The target is ribosome-binding factor A from Flavobacteriales, a bacterial protein that helps the small ribosomal subunit mature. The site is a mostly helical surface where hydrophobic side chains lie among polar and charged ones. All structures and binding outcomes described here are predicted by computation, and none is measured.

Target sequence: MDSNRQRKVNQLLQEELAEIFRQQSADIGKNLLISVTEVKISVDLSTAKVYLSIFPPEKRSDLIEEIGIVKSQIRKILGLKLAKQLRRIPELIFRLDTTLDDIEKINKALKDGDENNILNK

Starting nanobody: QVQLQESGGGLVQAGGSLRLSCAASGNDSNILSMGWYRQAPGKEREFVAAIFFISFKFYADSVKGRFTISRDNAKNTVYLQMNSLKPEDTAVYYCASSSGTYWGQGTQVTVSS

The two are predicted to dock like this:
């Protein structure tokens, strides 16, 4: 169960991380979109899981890996932005949010299954 | 604040090469992405190339295959290797941090025919 403190920190981190990623991609002339869909901070506020949705999908694996490599730099930027609101910035663990892909896989499997049934006959 | 300093511009003949450098310094010098923009006289500033994080590189179509962006994170320096230069590449080249929050003063590149 999330406390009021956890909910406030989750929202604050989500808003600031979203702005950090938006600023990184705003001017490149491609539709690279990195969205922060959820933040789940631990009960002791030491670690935050940050869920990212990345478009286009073919860039996800490489991009999530590189974000993980630079996570300490992202944490430092957060610290500068949130210095008056948080005493400590949690360690960040970045995860892909694959909810839409999971829905699409299910829809494709149903469609491919229908095709396979036709061909089996 | 971050300070960006370009160097390496100059006069070169068509078909030649130049290498631009952009050094970042200041109290916020851990920049996640950096890029190059250019502005020719009477034209809008346009995107040239950017590098995100470690190795994610993006190029304008007009320079793809001729220009290469690279980064030395230990030195907080970004490079633009410009090969096979054309007169239409003539412009002031600006280094910028992500989304144009910080800009350098620019370095002139002139390509003669």
């Amino acid at each position: 169960m999330d406390s009021n403190r956890q909910r406030k920190v989750n929202q604050l981190l989500q808003e600031e991380l979203a702005e950090i990623f938006r600023q990184q991609s705003a001017d490149i002339g491609k539709n690279l979109l990195i969205s922060v869909t959820e933040v789940k901070i631990s009960v002791d506020l030491s670690t935050a899981k940050v869920y990212l949705s990345i478009f286009p999908p073919e860039k996800r694996s490489d991009l999530i890996e590189e974000i993980g490599i630079v996570k300490s730099q992202i944490r430092k930027i957060l610290g500068l932005k949130l210095a008056k609101q948080l005493r400590r910035i949690p360690e960040l663990i970045f995860r892909l949010d694959t909810t839409l892909d999971d829905i699409e896989k299910i829809n494709k499997a149903l469609k491919d299954g229908d095709e396979n049934n036709i061909l089996n006959k | 604040q971050v300070q960006l300093q370009e160097s390496g511009g100059g006069l070169v003949q068509a078909g030649g090469s130049l290498r631009l450098s952009c050094a970042a310094s200041g109290n916020d010098s851990n920049i996640l992405s950096m890029g190059w923009y250019r502005q020719a006289p009477g034209k809008e500033r346009e995107f040239v190339a950017a590098i995100f994080f470690i190795s994610f590189k993006f190029y304008a179509d007009s320079v793809k295959g001729r220009f290469t962006i690279s980064r030395d994170n230990a030195k907080n320096t970004v490079y633009l290797q410009m090969n096979s230069l054309k007169p239409e590449d003539t412009a002031v080249y600006y280094c910028a941090s992500s989304s144009g929050t910080y800009w350098g003063q620019g370095t002139q590149v002139t390509v003669s025919s």

Numbering runs sequentially along each chain, without an antibody scheme. Each step alters the template, the best design so far. Changed positions always belong to the binder.

Step 1 changes D to G at position 28 and S to A at position 33, both in CDR1. D28 grazes target L80, while S33 hydrogen-bonds to target Q24. The variant scores far below the template and has no reliable pose. Alanine lacks the hydroxyl, and glycine may loosen the loop, so either could be responsible.

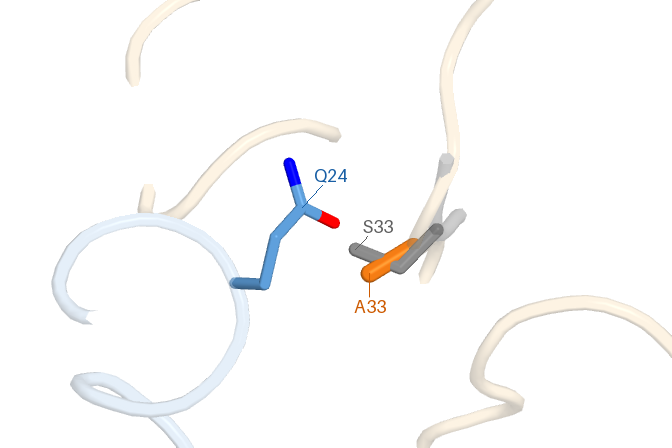
S to A at position 33 beside target Q24, with the old side chain gray, the new one orange and target residues blue. Here and below, any dashes link polar atoms that lie close in one sampled model; the discussion ignores those that don't recur across predictions.

Step 2 changes F to D at position 52 and F to H at position 53 in CDR2. F52 rests on target Q24, S25 and I28, and F53 on target F21, L63, I67 and V70. The pair scores far below the template, with no dependable placement. Polar groups probably suit this largely hydrophobic patch poorly.

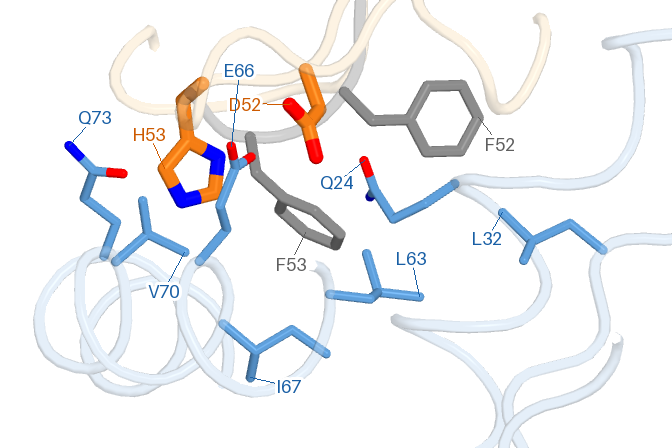
F to D at position 52 and F to H at position 53, overlaid on the template pose near target Q24, L63 and V70.

Step 3 makes S to N at position 55 and G to H at position 100. S55 hydrogen-bonds to target E66, whereas G100 in CDR3 has no steady partner. The result falls far below the template, and its pose is uncertain. Asparagine may not reproduce serine's short-range bond, or CDR3 may need glycine's flexibility.

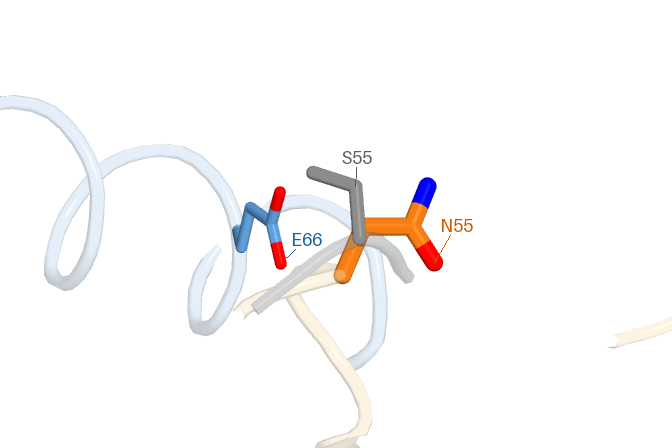
S to N at position 55, overlaid on the template pose beside target E66.

Step 4 changes S to A at position 55, the partner of target E66, and G to S at the noncontacting position 100. This design also scores far below the template, without a settled pose. The missing hydroxyl is a plausible cause, but both steps that replace S55 also remove G100, so the effects cannot be separated.

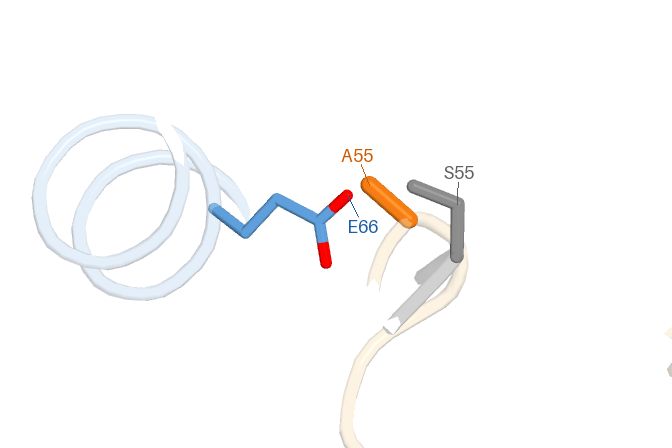
S to A at position 55, overlaid on the template pose next to target E66.

Step 5 changes I to V at position 54 and F to S at position 56. I54 touches target E66, I69 and V70, with a backbone hydrogen bond to E66, and F56 lies against target K59, D62, L63 and E66. The variant scores above the template and replaces it. V54 still packs on E66 and I69, while S56 hydrogen-bonds to E66. A hydroxyl likely suits this carboxylate better than a ring does, although valine may contribute.

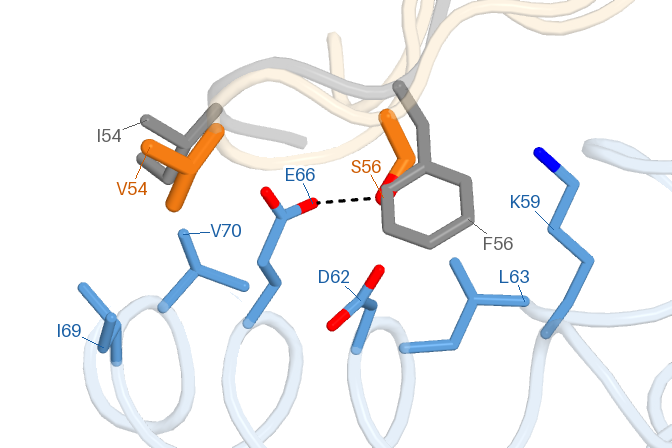
I to V at position 54 and F to S at position 56, with target K59, D62, E66 and I69.

Step 6 makes L to Q at position 32 and F to L at position 52. Binder L32 sits among target Q24, Q73, I74 and I77, and F52 covers target Q24, I28 and L32. The design scores below the template. Q32 only brushes Q73, and L52 retains just I28. Binder I31 moves onto Q24 and I77, apparently without making up for the lost packing.

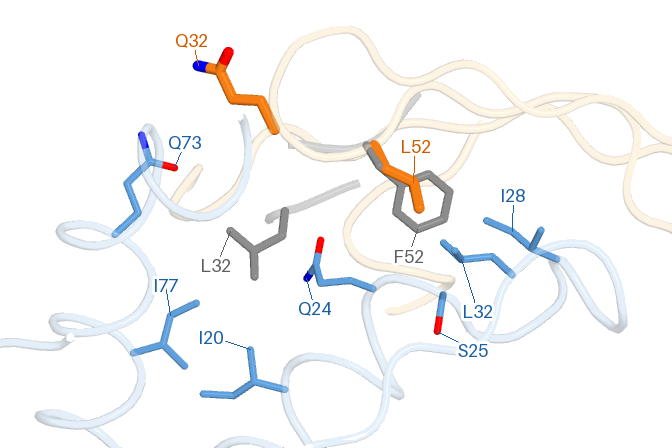
L to Q at position 32 and F to L at position 52, with target Q24, I28, Q73 and I77.

Step 7 changes N to S at position 30, which touches target I77, and F to G at position 53, which nestles among target F21, I34, L63, E66, I67 and V70. Its score is below the template's. S30 keeps I77, but G53 scarcely reaches E66 and V70, and neighboring F52 loses its packing too. The emptied pocket probably outweighs new CDR1 hydrogen bonds to target Q24.

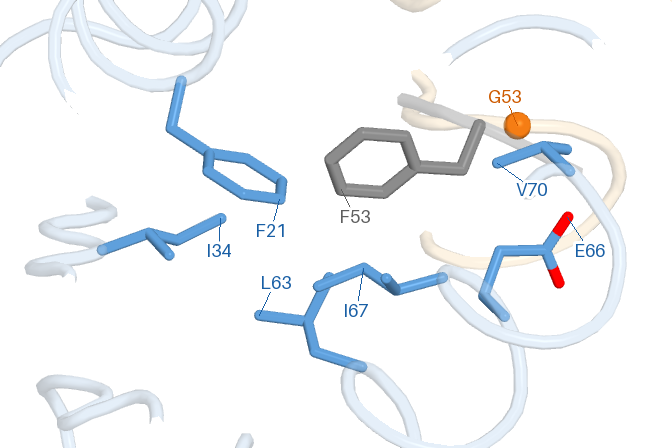
F to G at position 53, with target F21, I34, L63, I67 and V70.

Step 8 changes L to Y at position 32 and V to Y at position 54. The leucine contacts target Q24, Q73, I74 and I77, and the valine target E66 and I69. The variant lands far below the template and cannot be placed with confidence. One or both tyrosines may be too bulky against the helices.

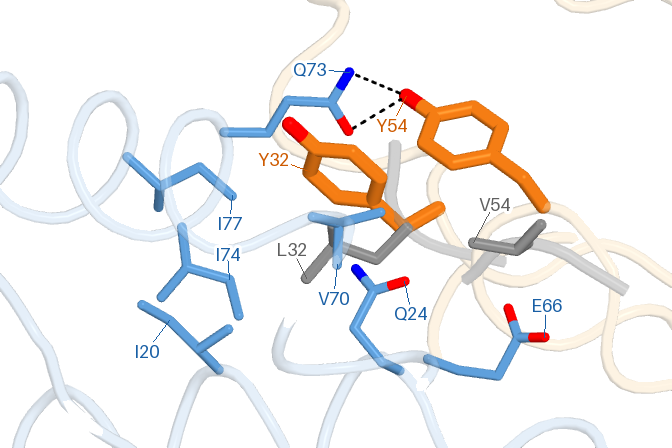
L to Y at position 32 and V to Y at position 54, with target Q24, E66, I74 and I77.

Step 9 makes S to L at position 29 and L to I at position 32. S29 skims target Q73, K76, I77 and L80, next to the leucine's site around target I74 and I77. The pair scores below the template. L29 finds no steady partner and I32 misses I74, though S99 gains a backbone bond to target Q23. An unused hydrophobic side chain or shallower packing could explain the decline.

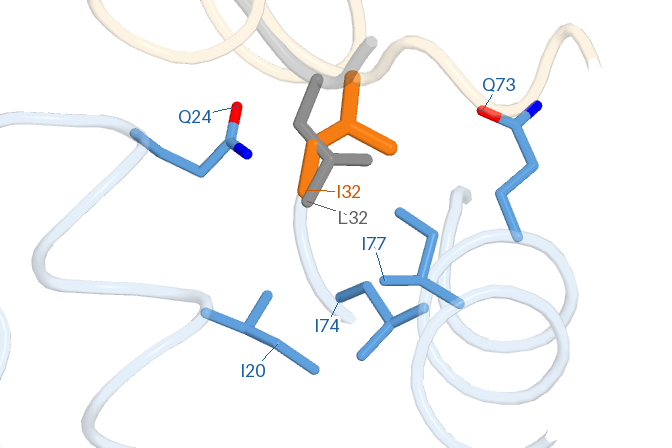
L to I at position 32, with target Q24, Q73, I74 and I77.

Step 10 changes L to F at position 32, against target I74 and I77, and S to R at position 56, hydrogen-bonded to target E66. The outcome is far below the template, with no trustworthy pose. Although arginine could in principle pair with E66, either larger side chain may crowd the interface.

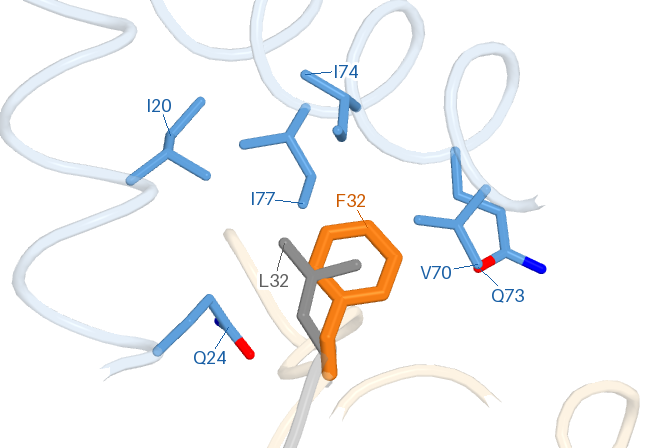
L to F at position 32, with target Q24, V70, I74 and I77.

Step 11 changes L to R at position 32 and S to K at position 99. The leucine packs around target I74 and I77, and S99 hydrogen-bonds to the backbone of target Q23 and Q24. The variant scores far below the template, its binding mode unresolved. Burying arginine among isoleucines is likely costly, and lysine may fit poorly so near the target backbone.

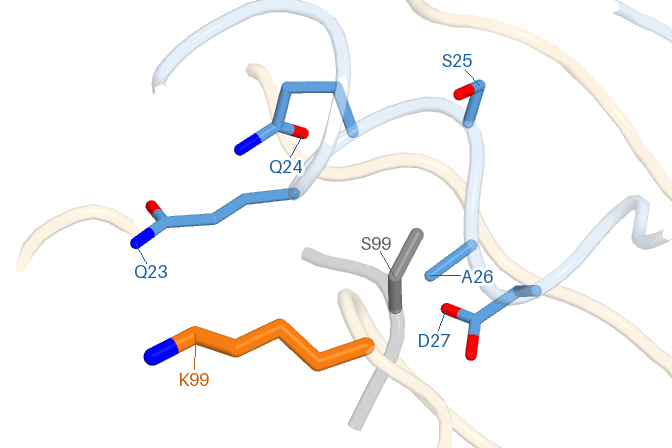
S to K at position 99, with target Q23 through D27.

Step 12 pairs L to I at position 32 with S to G at position 99, altering the packing on target I74 and I77 and the bonds to target Q23 and Q24. This combination scores below the template. I32 reaches only Q24 and Q73, and G99 makes glancing contact with target Q23, Q24 and D27. Both positions give up contacts with nothing apparent in return.

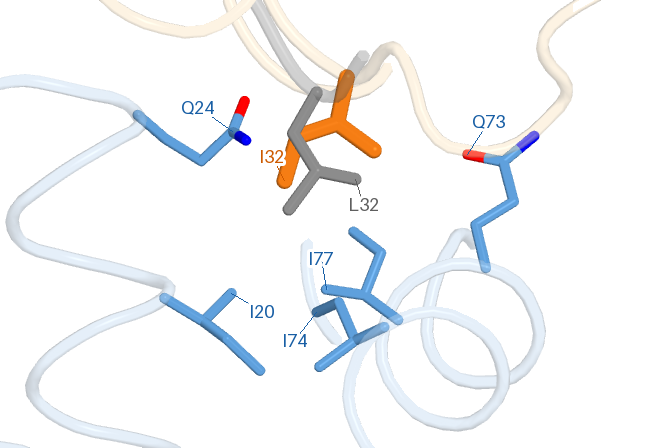
L to I at position 32, with target I20, Q24, Q73, I74 and I77.

Step 13 makes S to D at position 29 and S to G at position 99. S29 lies loosely by target Q73, K76, I77 and L80, and S99 bonds to the backbone of target Q23 and Q24. Scoring above the template, this variant takes its place. D29 forms a salt bridge with K76 and a backbone hydrogen bond with Q73, and binder K57 gains a backbone bond to target K59. Since G99 makes little contact and also appears in step 12, the charge pair is the likelier source of the gain.

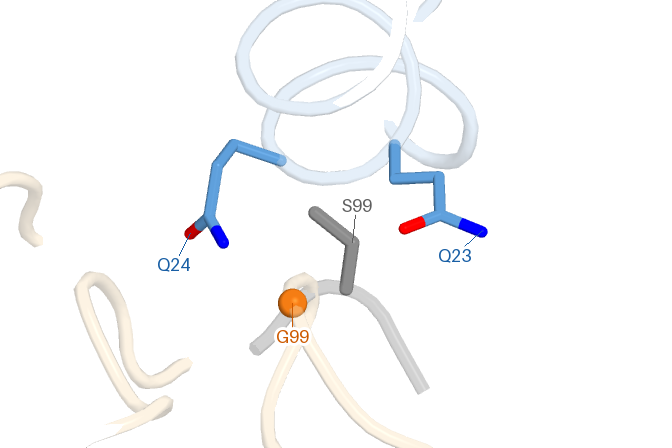
S to G at position 99 near target Q23 and Q24, with the old binder overlaid on the new pose.

Step 14 changes F to G at position 52 and F to W at position 53. F52 covers target Q24, S25, I28 and L32, and F53 fills the pocket around target F21, L63 and I67. The design scores far below the template and yields no convincing pose. Glycine removes a packing surface, while tryptophan may overfill the pocket.

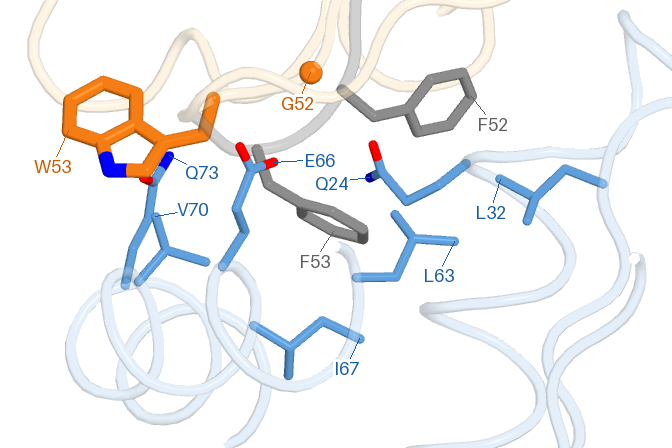
F to G at position 52 and F to W at position 53, overlaid on the template pose near target Q24, L63 and I67.

Step 15 makes F to L at position 52 and F to G at position 53, replacing the same rings over target I28 and F21. The score drops far below the template's, and the pose is indeterminate. Each change retains a pose in step 6 or 7, on an earlier template, suggesting that either ring can partly hold the loop when the other is missing.

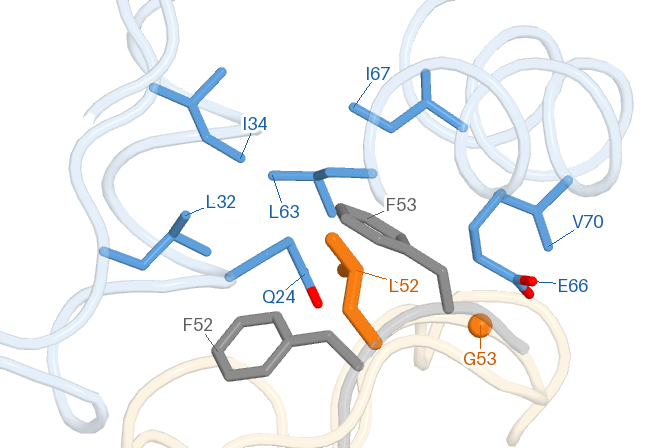
F to L at position 52 and F to G at position 53, with target Q24, L32, L63 and V70.

Step 16 changes D to F at position 29, the salt-bridge partner of target K76, and L to I at position 32, which touches target Q24, Q73, I74 and I77. The variant scores far below the template. F29 spreads over target K76, I77 and L80, while I32 keeps only Q24 and Q73. The ring's packing probably cannot replace the charge pair, and lost contact with the isoleucines may add to the cost.

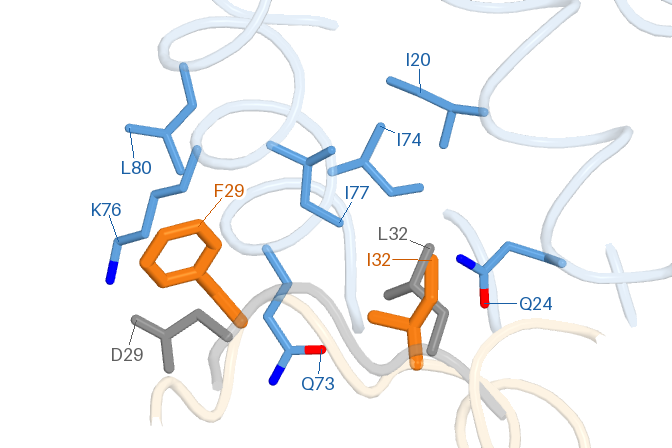
D to F at position 29 and L to I at position 32, with target Q73, K76, I77 and L80.

Step 17 changes L to I at position 32 and S to N at position 98. The leucine again meets target Q24, Q73, I74 and I77, and S98 grazes target Q23 and Q24. The pair scores above the template and is carried forward. I32 keeps the leucine's partners and adds target V70, N98 makes a backbone hydrogen bond to Q23, and framework F47 gains target D27. Isoleucine packs less fully in steps 9, 12 and 16, so its fit seems to depend on the accompanying changes, and neither change earns sole credit.

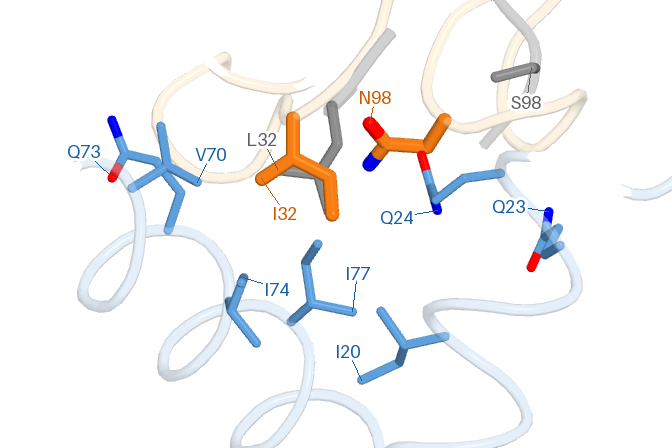
L to I at position 32 and S to N at position 98, with target Q23, V70, I74 and I77.

Step 18 makes N to L at position 30, which lies on target K76, and I to S at position 32, which spans target Q24, V70, Q73, I74 and I77. The result scores far below the template. L30 touches Q73 and I77, and S32 hydrogen-bonds to Q24 but leaves the hydrophobic patch uncovered, a likely cause. Binder F53 also loses target I34 and E66.

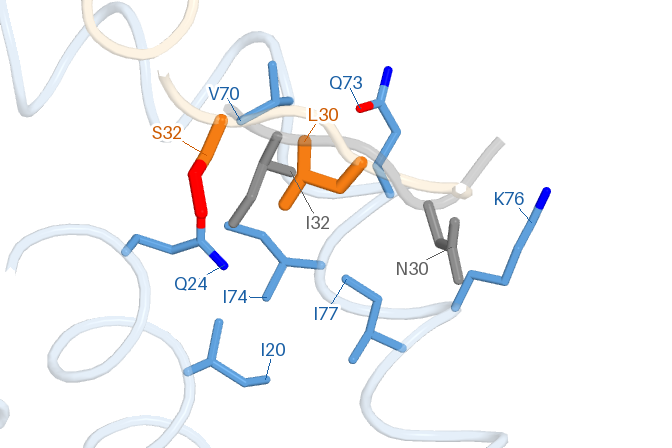
N to L at position 30 and I to S at position 32, with target Q24, Q73, K76 and I77.

The best design is that of step 17, which scores far above the start and has a confidently predicted interface. It carries D29, I32, V54, S56, N98 and G99.

Final nanobody: QVQLQESGGGLVQAGGSLRLSCAASGNDDNIISMGWYRQAPGKEREFVAAIFFVSSKFYADSVKGRFTISRDNAKNTVYLQMNSLKPEDTAVYYCASNGGTYWGQGTQVTVSS

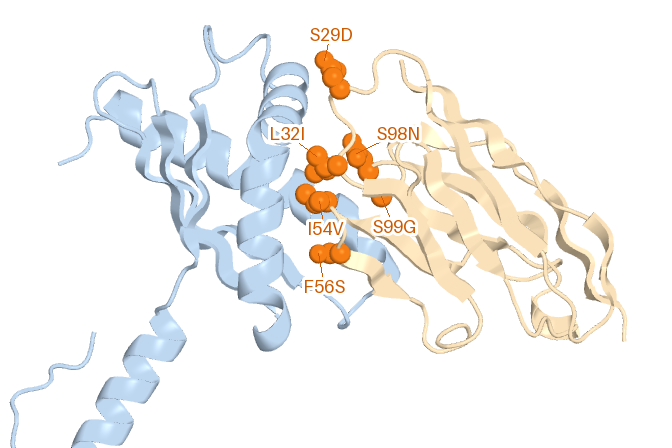
The final complex, with the target pale blue, the binder pale orange and side chains that differ from the start as orange spheres.

The predictions favor a hydrophobic center with short polar side chains around it. The center takes phenylalanine at binder position 52, over target I28 and L32, and at position 53, in the pocket around target F21, L63 and I67. Position 32 suits leucine or, in the right context, isoleucine against target I74 and I77. Binder Y37, F47 and F58 add packing around target D27 and I28, though they are never varied.

At the rim, the favored pattern is aspartate at position 29 facing target K76, serine at 33 for target Q24, valine at 54 and serines at 55 and 56 around target E66, and N98 and T101 bonding to target Q23. Designs fare worse when they replace either central phenylalanine, put an aromatic, polar or charged residue at 32, make 29 hydrophobic, or add bulk near E66. Because every change is tested alongside another, these preferences for single positions remain inferences.